The target was the UPF0235 protein ENV53_11625 from a Candidatus Aminicenantes bacterium, and the sequence used may be one domain of it. Its binding site lay mostly on strands, with a few helical residues alongside.

Target sequence: MKKIRSEAETLLFKVRVKTKSSRPGVEVLGNDELLVRVRAAPERGQANEELCQLLARYFNRPRQAVTIISGVTSSSKRVVIEGVESASKPASGGKK

Starting binder, a nanobody of 118 residues: QVQLVESGGGLVQAGGSLRLSCAASGSTFGLKLMGWYRQAPGKQRDFLAVISRGGTAHYADSVKGRFTISRDNAKNTAYLQMNSLKVEDTAVYYCAAVKYSNPDKDYWGQGTQVTVSS

Co-folded model of the target and the binder:
């Protein structure tokens, strides 16, 4: 039982957040830029937690792998995702 | 609790270099991210650089090519090498860290002043 070791990477994305959306999800805008739609209102905490949960699911990572490193109170954020395997990286222009 | 202490700030002439250090102490198991930010008087705190425990670094566009972040996991210390300094780099520089156990809790240092004179 041999496995091929996949390379896990730490990625940084610029993330634009749209709140109060009826269509939550993650859309790739470019190589390092995402649009994330959340159902939550823009109140701090609720929208940020939903954002991180959506990104964790999108990248197939636990919630703890996702960290907002700037823009906590802004619709334009920087987010780090740790441990992303090559198969989970977004294709240019893809949506999941 | 994690305490972060920055050092290495000071007065430097434009075109010069400084190396900042950020030593983490206390409950330092599981430091996932360490980063550098800066704040000039009357301005918002700006992101500069972040480095993962595995050594992967990311930078703000404004400092790419001039600043380099690194870390020594054995010493729980992050560094910021700042080259080709400009007067507009004058600010208080802050170290920040995040643990795996709570990625929403940021730990911050007190800051170190960097002043670039022309």
């Amino acid at each position: 039982m041999k496995k091929i070791r996949s390379e896990a990477e730490t990625l940084l994305f610029k993330v634009r957040v749209k709140t109060k959306s009826s269509r939550p999800g993650v859309e790739v805008l470019g190589n390092d830029e995402l649009l994330v739609r959340v159902r939550a209102a823009p109140e701090r905490g609720q929208a940020n937690e939903e954002l991180c949960q959506l990104l964790a699911r999108y990248f197939n990572r636990p919630r703890q792998a996702v960290t907002i490193i700037s823009g906590v109170t802004s619709s334009s954020k920087r987010v780090v995702i740790e441990g992303v395997e090559s198969a989970s990286k977004p294709a240019s222009g893809g949506k999941k | 609790q994690v305490q972060l202490v920055e050092s290495g700030g000071g007065l430097v002439q434009a075109g010069g270099s400084l190396r900042l250090s950020c030593a983490a102490s206390g409950s330092t198991f599981g430091l996932k991210l360490m980063g550098w930010y800066r704040q000039a008087p009357g301005k918002q705190r700006d992101f500069l650089a972040v480095i993962s425990r595995g050594g992967t670094a990311h930078y703000a566009d404004s400092v790419k090519g001039r600043f380099t972040i690194s870390r020594d996991n054995a010493k729980n210390t992050a560094y910021l090498q700042m080259n080709s300094l400009k007067v507009e780099d004058t600010a208080v520089y802050y170290c920040a860290a995040v643990k795996y156990s709570n990625p929403d809790k940021d730990y911050w240092g007190q800051g170190t002043q960097v002043t670039v004179s022309s």

Residues are numbered sequentially along each chain, not by an antibody scheme. All structures and binding effects here came from computation rather than experiment.

In the starting model, the nanobody's CDR1 loop lay against the target's Gln64, Thr67, Val80 and Glu82. CDR2 and nearby framework residues covered target residues Thr10 to Leu12, Lys14, Ile69 and Arg78, while CDR3 reached Glu49, Arg63, Gln64 and Thr67. Each mutant was made from the running best and compared with it.

## Mutant 1: positions 52 and 56

Replacing serine 52 with arginine and threonine 56 with valine, both in CDR2, gave a far poorer predicted binder. Both original residues had rested against the target's Thr10, and the mutant could not be placed reliably. A long arginine may have been hard to fit there, though either replacement could have been responsible.

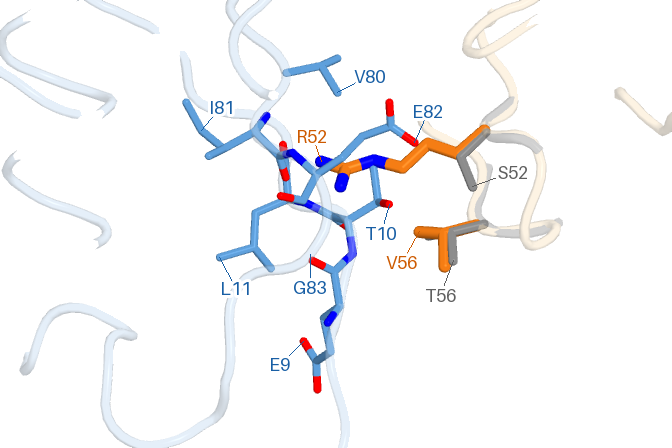
Serine 52 to arginine and threonine 56 to valine, overlaid on the earlier pose near target Thr10, Val80 and Glu82, with old side chains gray, new ones orange and target residues blue. In every panel, a dashed line is a polar contact in that particular model; only those that persist from model to model count as bonds in the text.

## Mutant 2: positions 53 and 100

Arginine 53 to serine in CDR2, with tyrosine 100 to arginine in CDR3, made a better predicted binder, which became the running best. Arg53 had only grazed the target's Glu82, and Ser53 made no lasting contact. Tyr100 had brushed target Gln64 and Glu82, whereas Arg100 brushed Gln64 alone. Such faint contacts did not explain the gain.

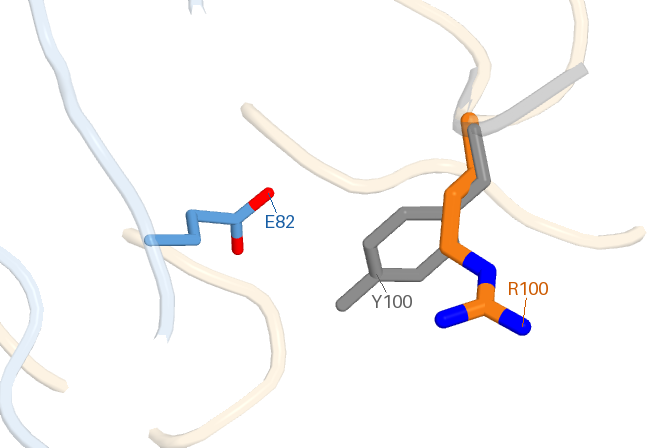
Tyrosine 100 to arginine, shown with target Glu82.

## Mutant 3: positions 33 and 103

With leucine 33 changed to alanine in CDR1 and proline 103 to leucine in CDR3, the nanobody was a much poorer predicted binder. Leu33 had packed against the target's Thr67 and Val80, while Pro103 had skimmed the stretch from Arg63 to Thr67. No dependable binding geometry emerged. Shrinking a hydrophobic side chain and freeing a proline-stiffened loop were both plausible causes.

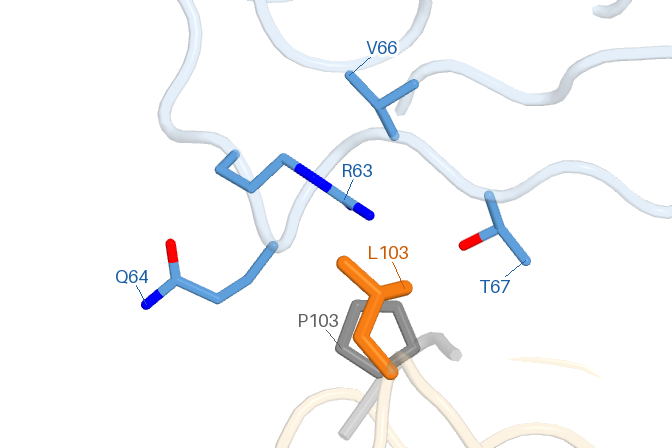
Proline 103 to leucine, overlaid on the earlier pose beside target Arg63, Gln64, Val66 and Thr67.

## Mutant 4: positions 33 and 52

A far poorer predicted binder also came from leucine 33 to valine with serine 52 to aspartate. Again the model was too uncertain to assign contacts. Valine may have fallen short of the target's Thr67 and Val80, and aspartate may have been repelled by its Glu82, which Ser52 had lightly touched.

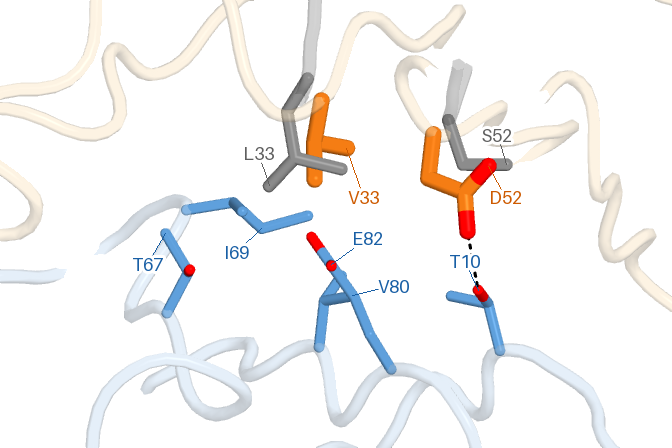
Leucine 33 to valine and serine 52 to aspartate, with target Thr10, Thr67, Ile69, Val80 and Glu82.

## Mutant 5: positions 58 and 100

Histidine 58 to phenylalanine in CDR2, together with arginine 100 back to tyrosine, yielded a better predicted binder and the new running best. His58 had hydrogen-bonded to the backbone of the target's Thr10 and packed against Leu11 and Leu12. Phe58 gave up that bond and lay against all three, a natural fit for a nonpolar ring, although the binder's Phe47 lost touch with Leu12. The restored Tyr100 now packed against target Glu82 and hydrogen-bonded to it. The credit could not be divided between the replacements.

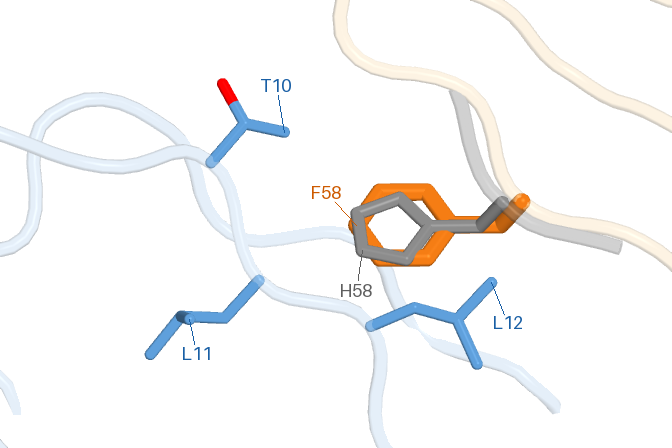
Histidine 58 to phenylalanine, beside target Thr10, Leu11 and Leu12.

## Mutant 6: position 106

Changing aspartate 106 to phenylalanine in CDR3 produced a better predicted binder, and it was carried forward. Asp106 had made no consistent contact, but Phe106 packed against the target's Thr67 and Ile69. The binder's Lys32 also gained a hydrogen bond to the backbone of target Ala65. This lone replacement probably helped by covering nonpolar strand surface that a short, charged side chain could not use.

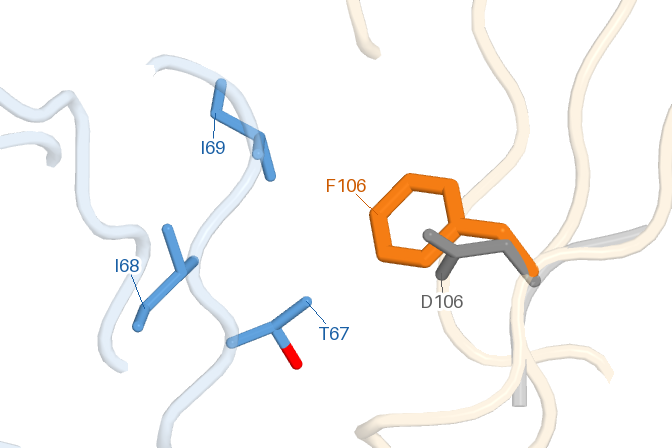
Aspartate 106 to phenylalanine, beside target Thr67, Ile68 and Ile69.

## Mutant 7: position 99

Lysine 99 to leucine in CDR3 left predicted binding about the same, and the running best stood. Neither side chain engaged the target steadily. Elsewhere, the target's Thr67 traded a hydrogen bond with the binder's Lys32 for one with the backbone of Pro103. Added hydrophobicity apparently offered little without a surface to meet.

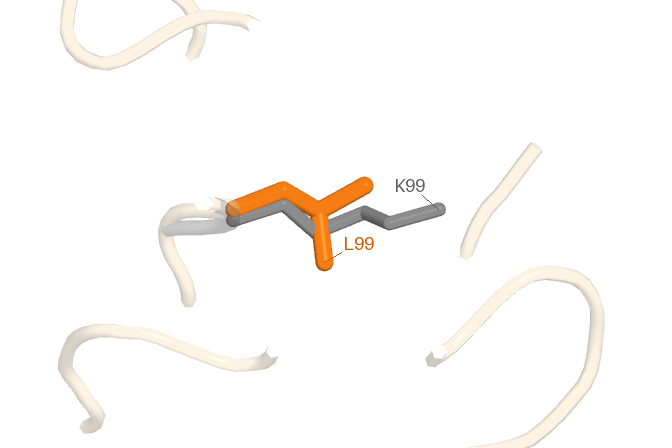
Lysine 99 to leucine, with no target residue near enough to draw.

## Mutant 8: positions 52 and 100

Serine 52 to isoleucine plus tyrosine 100 to threonine gave a comparable predicted binder, which was not kept. Ile52 packed against the target's Thr10, which serine had only brushed, while Thr100 lost the hold on Glu82 and just reached Gln64. The binder's Leu33 also lost its packing, and Lys32 its bond to target Ala65. The contacts did not fully explain why these losses cost so little.

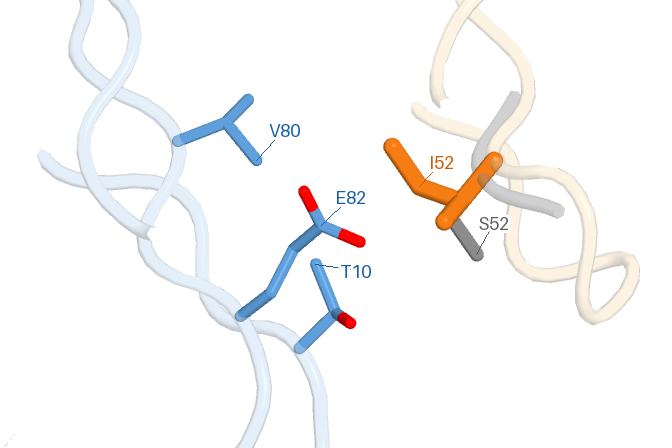
Serine 52 to isoleucine, with target Thr10, Val80 and Glu82.

## Mutant 9: position 104

Predicted binding hardly moved when aspartate 104 in CDR3 became glycine, so the running best remained. Asp104 had formed a salt bridge with the target's Arg63 but sat near the like-charged Glu49. Glycine removed both attraction and repulsion, which may have cancelled. Farther away, the binder's Phe58 gained contact with target Val80, and its Asp61 lost the salt bridge to Lys14.

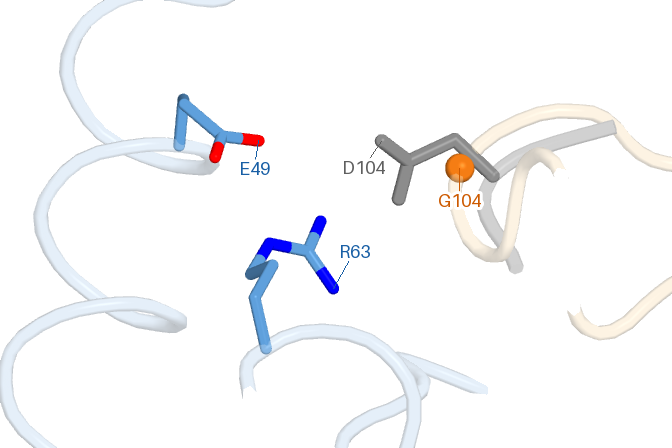
Aspartate 104 to glycine, with target Glu49 and Arg63.

## Mutant 10: position 33

Leucine 33 to glycine made a poorer predicted binder and was discarded. Packing against the target's Thr67 and Val80 vanished with the side chain. The binder's Lys32 lost its bond to target Ala65 and Phe106 its contact with Ile69, though Ser52 settled against Thr10. This single replacement suggested that leucine both filled space and steadied nearby contacts.

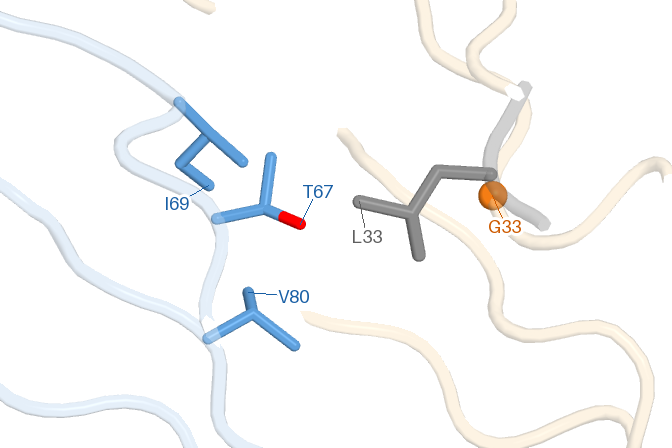
Leucine 33 to glycine, with target Thr67, Ile69 and Val80.

## Mutant 11: positions 58 and 106

Replacing both phenylalanine 58 and phenylalanine 106 with valine gave a much poorer predicted binder. Val58 retained the target's Thr10 and Leu12 but missed Leu11, and Val106 reached neither Thr67 nor Ile69. The binder's Tyr100 also let go of target Glu82. New packing by binder residues Lys32, Leu33 and Phe47 did not compensate. Valine was nonpolar, but probably too short to stand in for the rings.

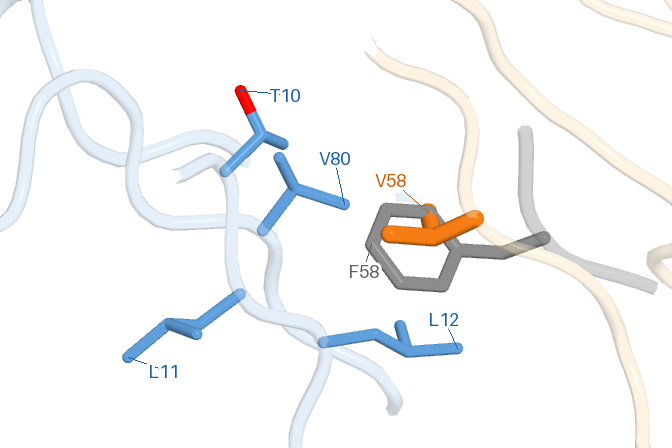
Phenylalanine 58 to valine, with target Thr10, Leu11, Leu12 and Val80.

## Mutant 12: positions 29 and 104

Phenylalanine 29 to serine in CDR1, with aspartate 104 to asparagine, gave an essentially equal predicted binder and was not retained. Position 29 made no steady contact in either form. Neutral Asn104 hydrogen-bonded to the target's Glu49 and Arg63, replacing one repulsion and one salt bridge. As with glycine, the exchange appeared roughly even.

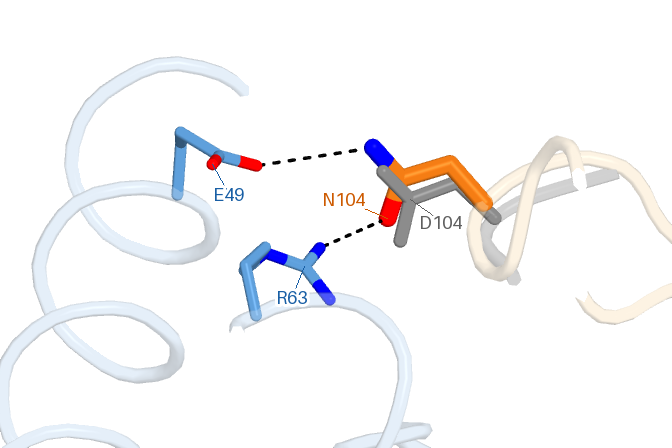
Aspartate 104 to asparagine, with target Glu49 and Arg63.

## Mutant 13: positions 33 and 106

The combination of leucine 33 to methionine and phenylalanine 106 to isoleucine was a poorer predicted binder. Met33 kept the target's Val80 but lost Thr67. Ile106 left Thr67 and Ile69 and merely grazed Ile68. Both positions remained hydrophobic, so shape seemed to matter as well.

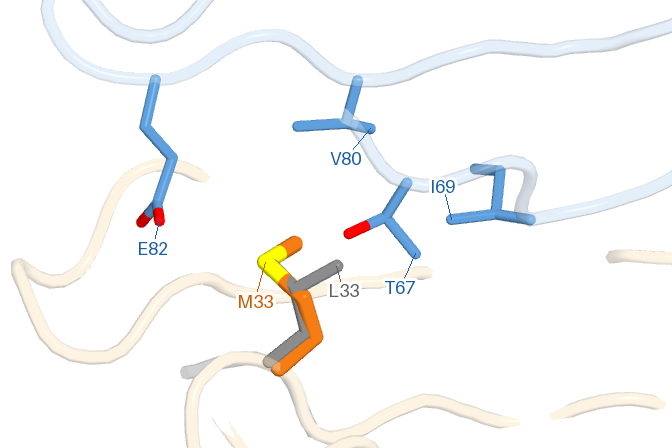
Leucine 33 to methionine, with target Thr67, Ile69, Val80 and Glu82.

## Mutant 14: positions 50 and 58

Valine 50 to threonine and phenylalanine 58 to tyrosine, both in CDR2, resulted in a poorer predicted binder. Thr50 still met the target's Ile69. Tyr58 kept the ring's packing and added hydrogen bonds to the backbone of target Thr10 and Leu11. The contacts alone did not explain the decline, although burying either new hydroxyl could have cost more in lost hydration than it returned.

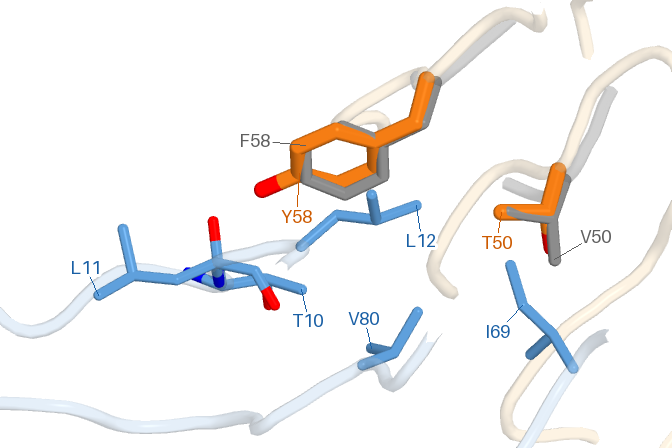
Phenylalanine 58 to tyrosine and valine 50 to threonine, with target Thr10, Leu11, Leu12, Ile69 and Val80.

## Mutant 15: positions 58 and 106

Phenylalanine 58 to valine, this time with phenylalanine 106 to tyrosine, gave a far poorer predicted binder. Val58 again missed the target's Leu11. Tyr106 kept Thr67 but exchanged packing on Ile69 for a hydrogen bond to the backbone of Ile68. The binder's Leu33 and Val50 also lost contact with target Val80 and Ile69, respectively. Two large declines sharing Val58 cast suspicion on it, but it was never tested alone.

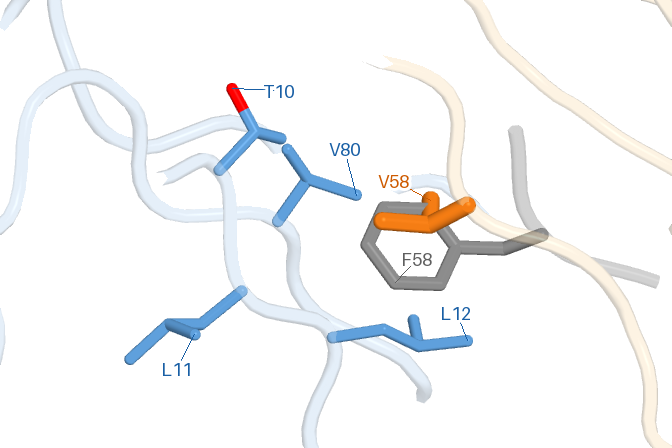
Phenylalanine 58 to valine, beside target Thr10, Leu11, Leu12 and Val80.

## Mutant 16: position 33

Leucine 33 to isoleucine gave a similar predicted binder, leaving the running best in place. Ile33 preserved packing against the target's Thr67 and Val80, although the binder's Asp61 lost its salt bridge and Phe106 its contact with Ile69. A branched side chain of leucine's size apparently served about equally well.

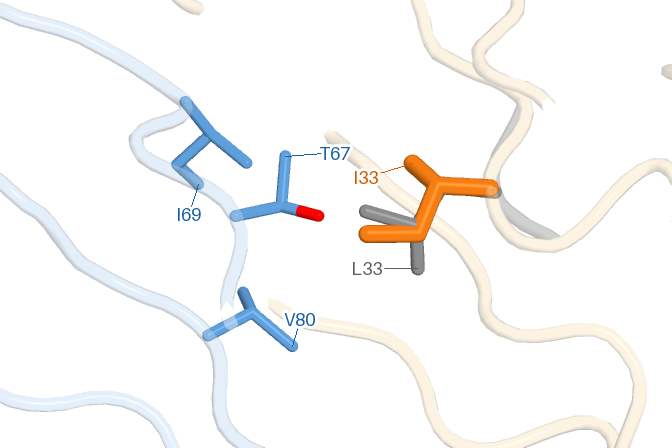
Leucine 33 to isoleucine, with target Thr67, Ile69 and Val80.

## Mutant 17: positions 32 and 33

Changing lysine 32 to histidine and leucine 33 to alanine made a much poorer predicted binder. Lys32 had hydrogen-bonded to the target's Thr67 and the backbone of Gln64 and Ala65, and had packed against Glu82. Neither new residue held a steady contact. The nanobody shifted, and CDR3 lost its contacts with target Arg63 and Gln64. The two CDR1 residues together seemed to anchor its placement.

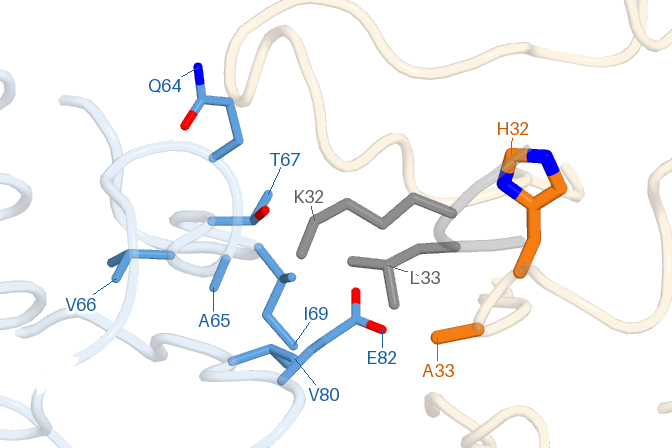
Lysine 32 to histidine and leucine 33 to alanine, with target Gln64 to Thr67, Ile69, Val80 and Glu82.

## The final design

The best design overall was mutant 6, a far better predicted binder than the start, with a confidently modelled interface. It carried arginine 53 to serine, histidine 58 to phenylalanine and aspartate 106 to phenylalanine.

Final sequence: QVQLVESGGGLVQAGGSLRLSCAASGSTFGLKLMGWYRQAPGKQRDFLAVISSGGTAFYADSVKGRFTISRDNAKNTAYLQMNSLKVEDTAVYYCAAVKYSNPDKFYWGQGTQVTVSS

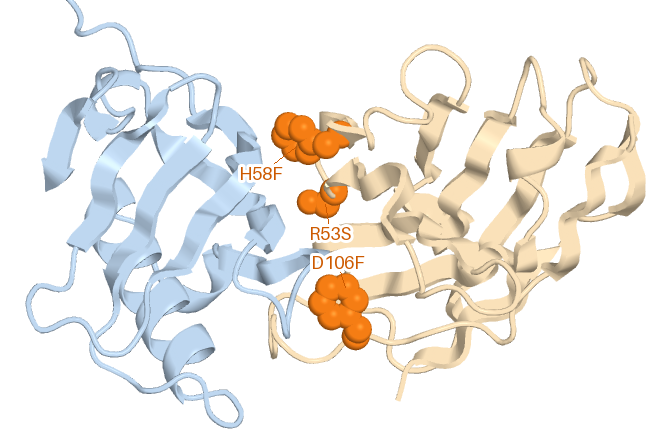
The final complex, with the target pale blue, the binder pale orange and side chains that differ from the start as orange spheres.

The predictions favored nonpolar coverage of the target's strands: leucine or isoleucine at binder position 33 against Thr67 and Val80, phenylalanine at 106 against Thr67 and Ile69, and phenylalanine at 58 against Thr10, Leu11 and Leu12. Around these, the binder's Lys32 supplied several hydrogen bonds, Tyr100 engaged target Glu82, and Tyr37, Phe47 and Val50 met target Ile69, though none of these was tested alone. Binder positions 29, 99 and 104 tolerated the replacements tried.

The predictions disfavored glycine at binder position 33. On the weaker evidence of paired replacements, they also disfavored alanine or valine there, smaller side chains at 58 and 106, and charged residues at 52. Well-fitted nonpolar side chains appeared to count for more on this target than extra hydrogen bonds.